Editing a minibinder against chorismate lyase

Our target was chorismate lyase from a Gammaproteobacteria bacterium: MIKNNVKILRKLTEKRKLDRSCSSVEESLPPFLRAVLLADGTVTSLISAFMGEEIDVLTVEQSFIKMPEELSFLELEKDANAFVRKVNLIGRTTNKQYAYAESLLNPAFIEEDLFRALTNEGVGMGAVLRNKAQGSYREIINIDDTSTKIAERTYAVYLNGRPCILITEAFTIDNF

We began with this 70-residue minibinder as the baseline: MSDELYAKFQKLTPEEKAEFKKKKREFNRKVAERYEKEGIDPGDADAFFEAQKIYDKVMDEFIEKVLKRR

Backbone model:
Amino acid sequence: MIKNNVKILRKLTEKRKLDRSCSSVEESLPPFLRAVLLADGTVTSLISAFMGEEIDVLTVEQSFIKMPEELSFLELEKDANAFVRKVNLIGRTTNKQYAYAESLLNPAFIEEDLFRALTNEGVGMGAVLRNKAQGSYREIINIDDTSTKIAERTYAVYLNGRPCILITEAFTIDNF
Amino acid sequence: MSDELYAKFQKLTPEEKAEFKKKKREFNRKVAERYEKEGIDPGDADAFFEAQKIYDKVMDEFIEKVLKRR
Repeated sequence: MIKNNVKILRKLTEKRKLDRSCSSVEESLPPFLRAVLLADGTVTSLISAFMGEEIDVLTVEQSFIKMPEELSFLELEKDANAFVRKVNLIGRTTNKQYAYAESLLNPAFIEEDLFRALTNEGVGMGAVLRNKAQGSYREIINIDDTSTKIAERTYAVYLNGRPCILITEAFTIDNF
Repeated sequence: MSDELYAKFQKLTPEEKAEFKKKKREFNRKVAERYEKEGIDPGDADAFFEAQKIYDKVMDEFIEKVLKRR
């Protein structure tokens, strides 16, 4: 059960406007990871191309939850139905964990066919959005690059002008 | 909630929005009672989207009644 995932909610209450210049990302991070943190593209494809191995999207857990508190950014009231998806991005050949991602979806604002595609096991949400929701766009909300072990970003996906999905990606620095 | 229903909701007065939200809570309560009585898993996506279709219809009818009073 993902019902106590305070991390996404805490990030939104501490919301910061991100400057997209390279100088806003910790310079001691591996150069490729600095680019990934700022990328608007599909992270799995970027990692696969740079590292030279296929990336498996492995589901840790996904389920509907009742919101423990209001999250006005996604128009989710307390006790509303939301959907949480937790995945690991694993190198197929090396078994390295490149990233862990948590996603919070407001299914009331997502068409059923798109929702089922976005929550299909083994598929990265970035690829689904590129293929099935070409009018969607992403907004990076926060980057936390202060840890020596994990570099993290949070972004929103807008569908039809409404923010419908929040995604937090935690990248394992040592594997880049 | 369909884009059309959402647009109608945004045009309501604060008092009318309160009525809409009360009706929404009533709908959600009845769905939860039905799920418990019939043993339906509330985490089932088919059940969620079935309820969502009914919700859109019920709430559209309700909002039209509210707008008719103007």

All the structures and binding effects described here came from computer prediction, not from laboratory measurement.

We started with Met1Phe. The binder's Met1 lay against target Phe109 and made a backbone-to-backbone hydrogen bond with Ala108. The Met1Phe variant was predicted to be a weaker binder than the baseline. It had no reliable pose; perhaps a rigid ring fitted less easily than flexible methionine.

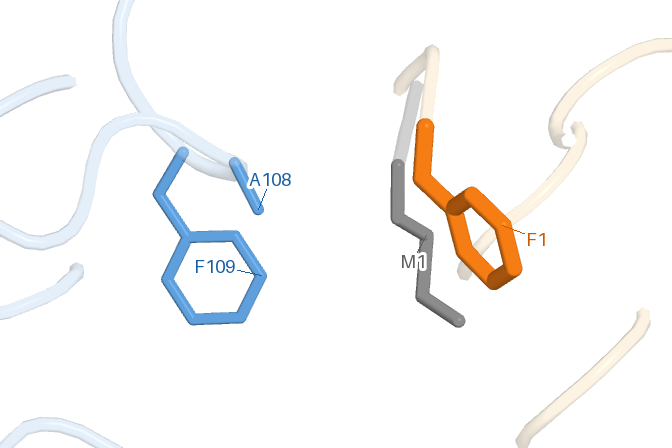
Met1Phe overlaid on the baseline pose, with the old side chain gray, the new one orange, and target Ala108 and Phe109 blue. Dashes in these pictures mark polar contacts in a single prediction; the discussion ignores those that don't recur across predictions.

Next came Asp3Ala, in the first helix, where the aspartate formed a salt bridge with target Arg162. Predicted binding by this variant surpassed that of the baseline, so it became the new baseline. Ala3 rested against target Asn160, and binder Met1 gained a backbone hydrogen bond to Arg162. The smaller side chain may have let the binder's tip settle more favorably.

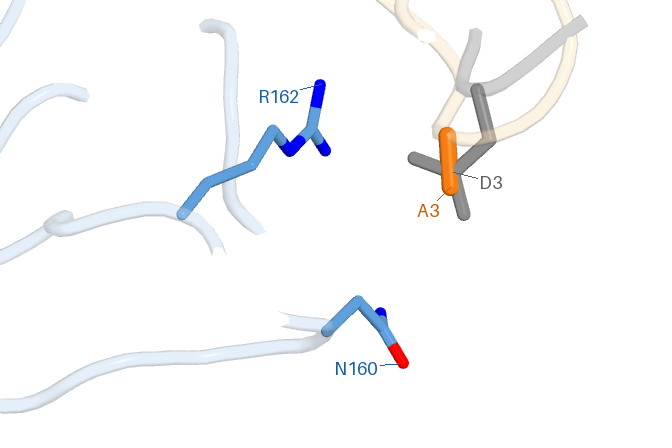
Asp3Ala with target Asn160 and Arg162.

Asp46Asn/Phe48Trp changed the third helix. Asp46 paired with target Arg116, although it also sat near the like-charged Glu112, while Phe48 nestled against target Phe64, Asn81, Pro107 and Ala108. The binder bearing these edits was predicted to stick far worse than the baseline. No dependable pose emerged, and either the lost charge or the larger ring could have been responsible.

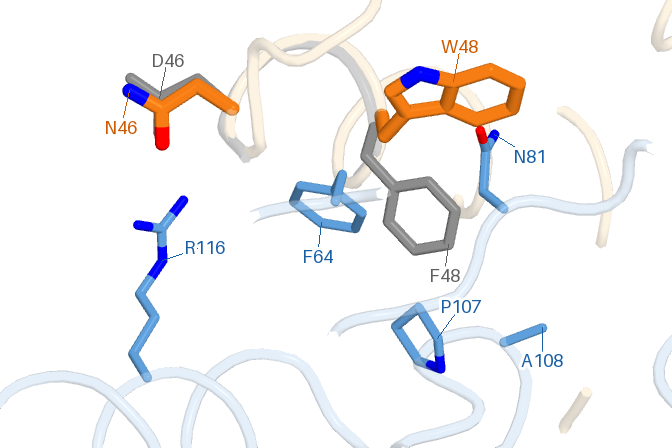
Asp46Asn/Phe48Trp overlaid on the baseline pose, with target Phe64, Asn81, Pro107, Ala108 and Arg116.

With Lys24Asp/Ala45Glu, we replaced a second-helix lysine that formed a salt bridge with target Glu77 and a third-helix alanine that touched target Phe64. Relative to the baseline, the pair greatly weakened the predicted association. The model could not place the binder with confidence. Aspartate might have repelled Glu77, or glutamate might have been unwelcome beside an aromatic ring.

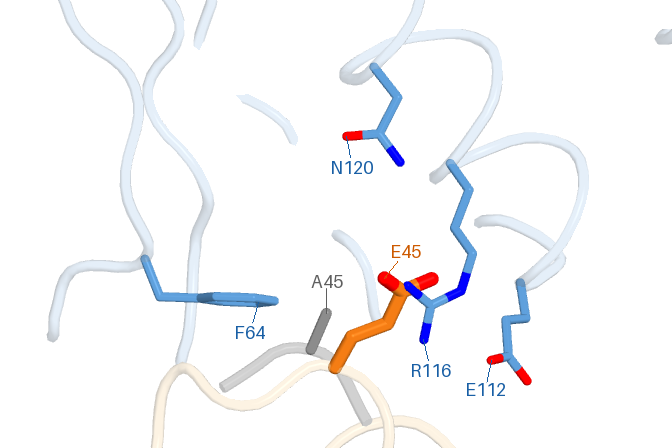
Ala45Glu overlaid on the baseline pose, with target Phe64, Glu112, Arg116 and Asn120.

Then came Tyr6Phe/Asp46Glu. Tyr6, in the first helix, hydrogen-bonded to target Glu75 and lay against Glu75, Phe109 and Arg162; Asp46 had its salt bridge to Arg116. In the presence of these edits, predicted binding appeared diminished. Phe6 kept the packing but had no hydroxyl for the hydrogen bond, and Glu46 only grazed Arg116. Either loss could have mattered.

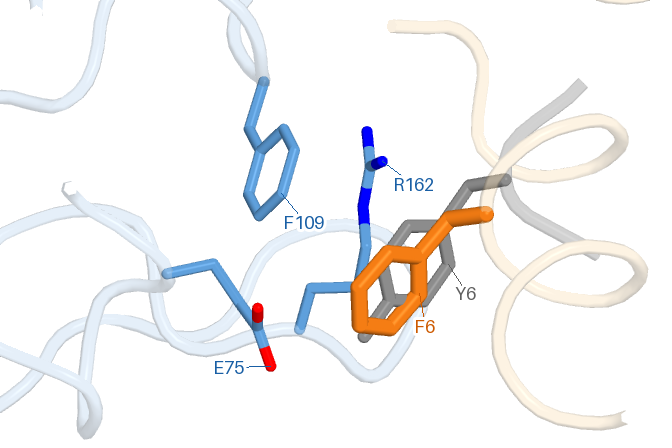
Tyr6Phe with target Glu75, Phe109 and Arg162.

Here we examined Met1Phe again, now that Met1 reached target Arg162 as well as Ala108 and Phe109. Predicted binding was greatly diminished by it. Once more the pose was uncertain, suggesting that phenylalanine suited this spot poorly whichever residue stood at binder position 3.

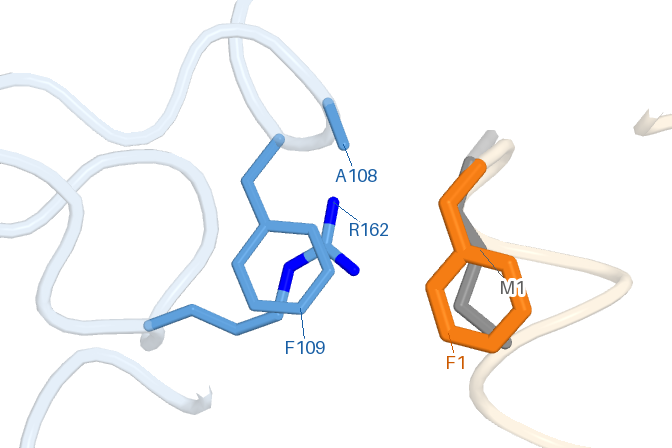
Met1Phe with target Ala108, Phe109 and Arg162.

Phe49Lys replaced a third-helix ring that leaned on target Glu112 and Phe115. This variant was predicted to be a much weaker binder than the baseline, and it had no trustworthy pose. You might expect lysine to welcome a nearby glutamate, but the ring's nonpolar packing was probably worth more.

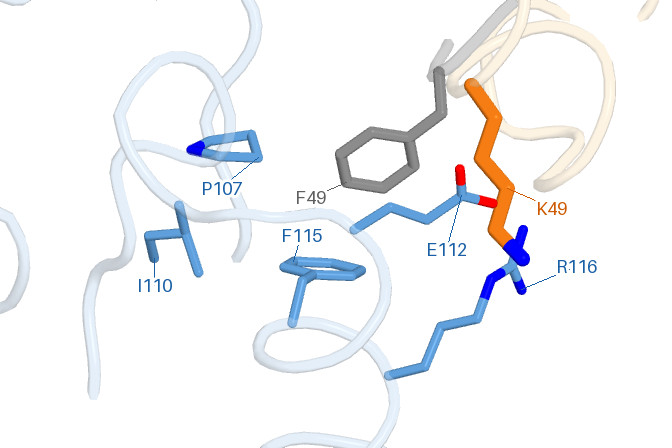
Phe49Lys overlaid on the baseline pose, with target Pro107, Ile110, Glu112, Phe115 and Arg116.

In Asp46Asn/Gln52Arg, we changed the partner of target Arg116 along with a third-helix glutamine that touched target Ala108. Computed binding trailed far behind that of the baseline. Without a convincing pose, we could only suspect the missing salt bridge or the bulk of arginine. Asp46Asn had never appeared alone, so its share remained unknown.

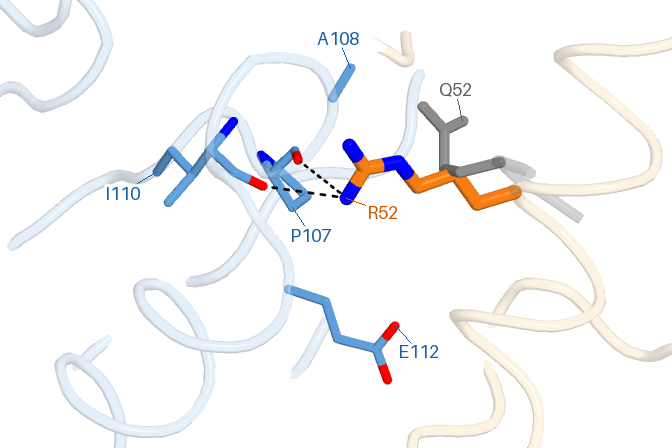
Gln52Arg with target Pro107, Ala108, Ile110 and Glu112.

Met1Tyr/Phe49Lys altered both the tip beside target Ala108, Phe109 and Arg162 and the ring against target Glu112 and Phe115. The binder bearing them was expected to stick far worse than the baseline. Its placement was unresolved. Since Phe49Lys had already done this alone, we learned little about the tyrosine.

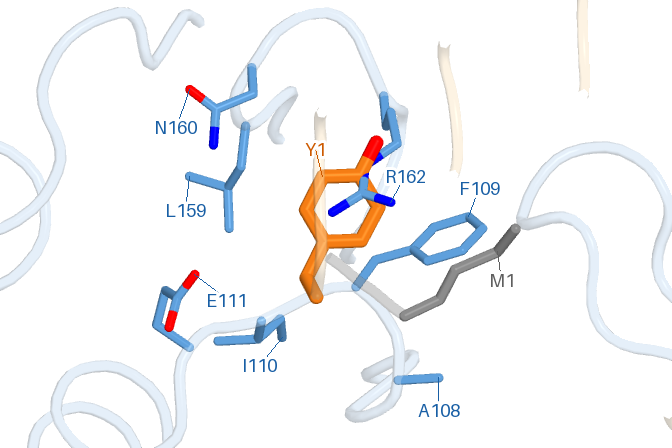
Met1Tyr overlaid on the baseline pose, with target residues including Ala108, Phe109, Asn160 and Arg162.

We then tried Ala45Tyr, where the alanine touched only target Phe64. Relative to the baseline, this edit weakened the modelled association. Yet Tyr45 spread across target Phe64, Phe83, Phe115 and Arg116 and hydrogen-bonded to Thr119, while binder Phe48 lost touch with Ala108. The contacts did not readily explain the result, though the large ring may have crowded the interface.

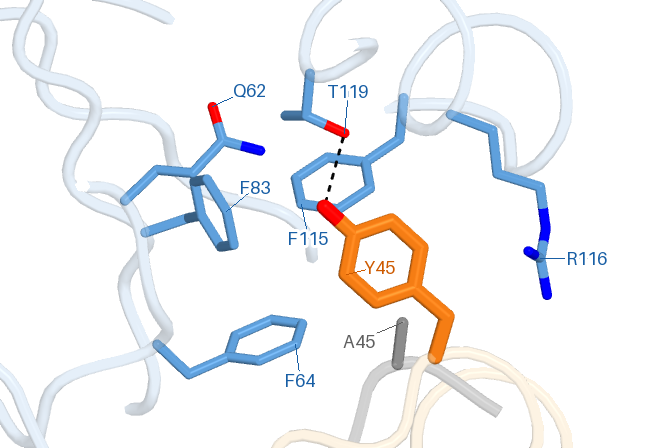
Ala45Tyr with target Gln62, Phe64, Phe83, Phe115, Arg116 and Thr119.

Ala45Gln/Phe48Val changed two neighbors of target Phe64, with Phe48 also covering target Asn81, Pro107 and Ala108. In their presence, predicted binding appeared sharply diminished, and the model settled on no clear pose. Valine may have left a gap, or polar glutamine may have suited the aromatic surface badly.

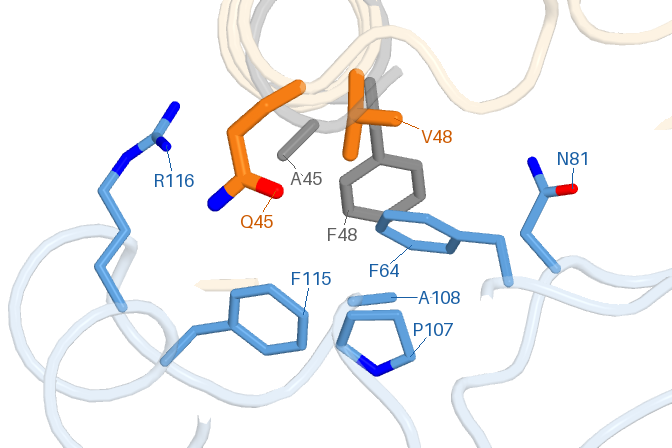
Ala45Gln/Phe48Val overlaid on the baseline pose, with target Phe64, Asn81, Pro107, Ala108, Phe115 and Arg116.

Here we examined Arg25Lys/Tyr55Phe, in the second and third helices, where neither residue had a lasting contact with the target. Predicted binding was enhanced, and we carried both edits forward in the baseline. The new side chains made no consistent contact either, so the interface offered no explanation.

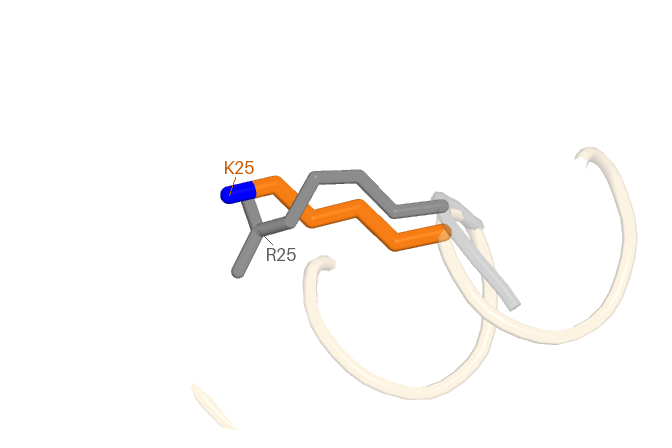
Arg25Lys, with no target residue close enough to be drawn.

Lys24His replaced a lysine that by now only brushed target Glu77. The variant was predicted to be a far weaker binder than the baseline, with no reliable pose. That was a large effect for so faint a contact. Perhaps the positive charge helped at a distance, as histidine is mostly neutral.

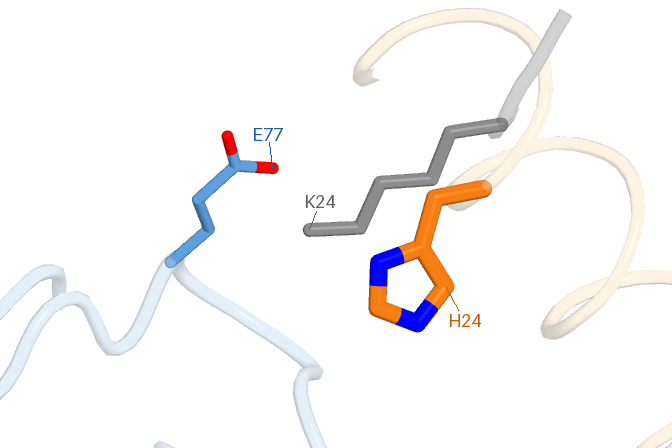
Lys24His with target Glu77.

For Met1Tyr/Ala45Tyr, we returned to the methionine beside target Ala108, Phe109 and Arg162 and the alanine on target Phe64. Predicted binding fell far short of the baseline's. Tyr1 retained the methionine's contacts, Tyr45 made the same ones as before, and binder Phe48 again left Ala108. Ala45Tyr had been unfavorable alone, and Tyr1 may have added to the cost, though its contacts did not show how.

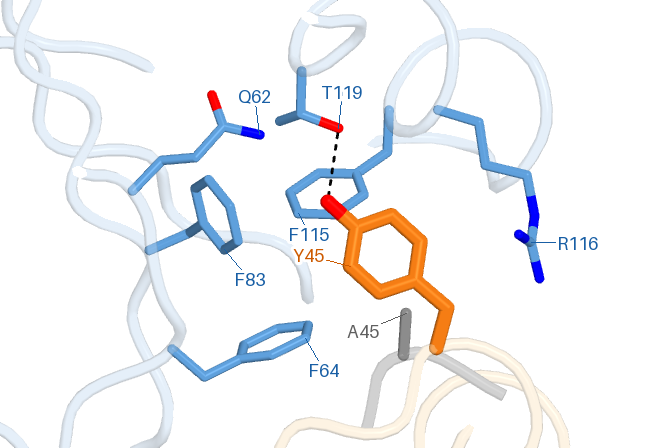
Ala45Tyr with target Gln62, Phe64, Phe83, Phe115, Arg116 and Thr119.

Ala45Ile/Phe49His changed the residue on target Phe64 and the ring on target Glu112 and Phe115. This binder was predicted to stick much worse than the baseline, and its position was uncertain. Polar histidine may have been a poor substitute for phenylalanine, as lysine was, but we could not separate its effect from isoleucine's.

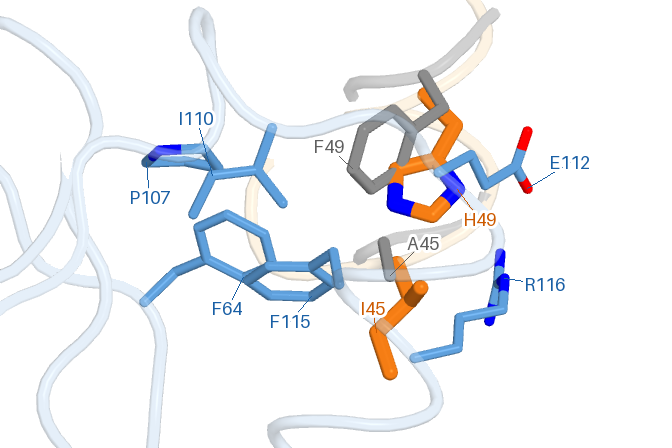
Ala45Ile/Phe49His overlaid on the baseline pose, with target Phe64, Pro107, Ile110, Glu112, Phe115 and Arg116.

Next was Gly43Gln/Ala45Val. Gly43, in the loop before the third helix, scarcely reached target Phe64, which Ala45 also touched. Relative to the baseline, these edits strengthened the predicted association, and both joined the baseline. Gln43 lay along target Ser63 and Phe64 and hydrogen-bonded to the Phe64 backbone, while Val45 met Phe64, Phe115 and Arg116. Either could have supplied the gain. Binder Phe48 lost Ala108 here too, so that contact seemed dispensable.

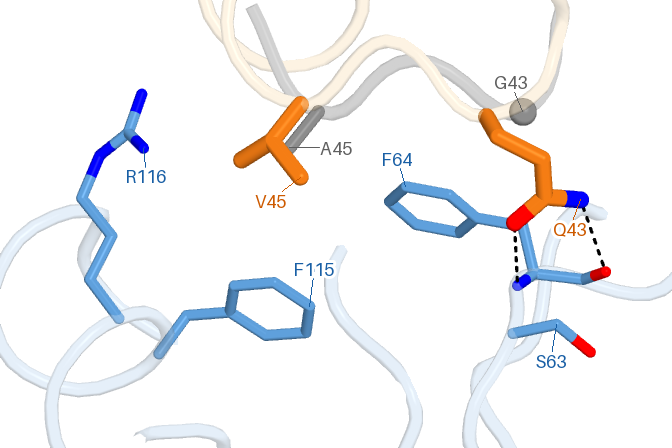
Gly43Gln/Ala45Val with target Ser63, Phe64, Phe115 and Arg116.

Ala3Val/Tyr6Phe took us back to the first helix, where Ala3 touched target Asn160 and Tyr6 engaged target Glu75, Phe109 and Arg162. With these edits present, computed binding appeared greatly diminished. Val3 still met Asn160, but Phe6 lost Glu75 entirely. The missing hydroxyl was again a plausible cause, although valine's extra bulk could have contributed.

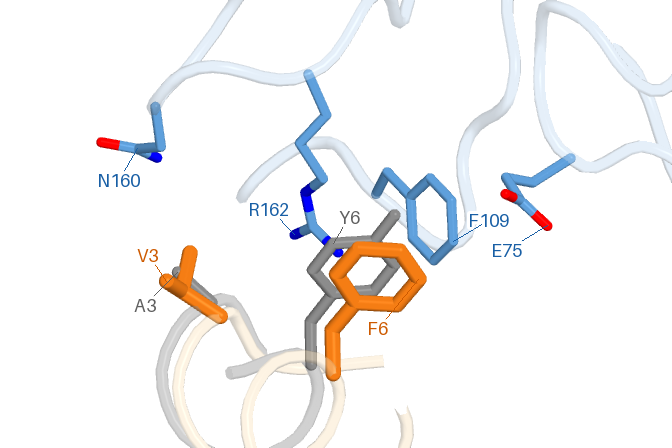
Ala3Val/Tyr6Phe with target Glu75, Phe109, Asn160 and Arg162.

Here we examined Tyr6Met/Phe48Gln, replacing the ring on target Glu75, Phe109 and Arg162 and the ring on target Phe64, Asn81 and Pro107. Predicted binding was diminished. The binder adopted a different pose, with Met6 against target Thr93 and Gln48 against target Gln97 and hydrogen-bonded to Thr172. One or both rings had probably helped hold the original orientation.

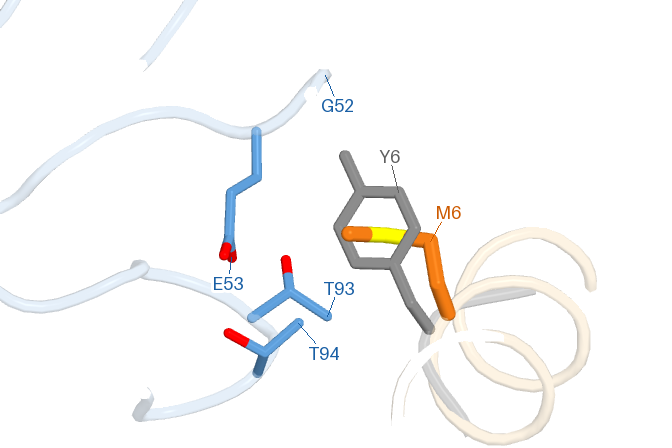
Tyr6Met with the old binder overlaid on the new pose, showing target Gly52, Glu53, Thr93 and Thr94.

Our best design therefore carried Asp3Ala/Arg25Lys/Gly43Gln/Ala45Val/Tyr55Phe. It was predicted to bind far better than the starting design, with a confidently modelled interface. Its sequence was: MSAELYAKFQKLTPEEKAEFKKKKKEFNRKVAERYEKEGIDPQDVDAFFEAQKIFDKVMDEFIEKVLKRR

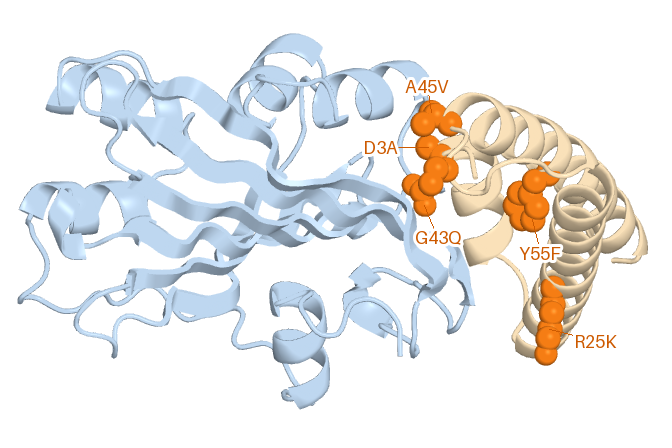
The whole final complex, with the target pale blue, the binder pale orange, and side chains that differ from the start as orange spheres.

So what did this target want? At the binder's beginning, the predictions favored Met1 against target Ala108 and Phe109, a small alanine at position 3 beside target Asn160, and Tyr6 with its hydroxyl on target Glu75. Around the third helix, they favored polar Gln43 reaching the backbone of target Phe64 together with compact, nonpolar Val45. They also favored keeping Asp46 opposite target Arg116, Phe48 on target Phe64 and Pro107, Phe49 on target Phe115, and Gln52 beside target Ala108. Lys24 was worth keeping near target Glu77, and Lys25 and Phe55 helped as a pair from outside the interface.

The clearest things to avoid, since each was tried alone, were phenylalanine at binder position 1, histidine at 24, tyrosine at 45 and lysine at 49. The predictions also disfavored every design that replaced Tyr6, Asp46, Phe48 or Gln52, although those edits always came with another.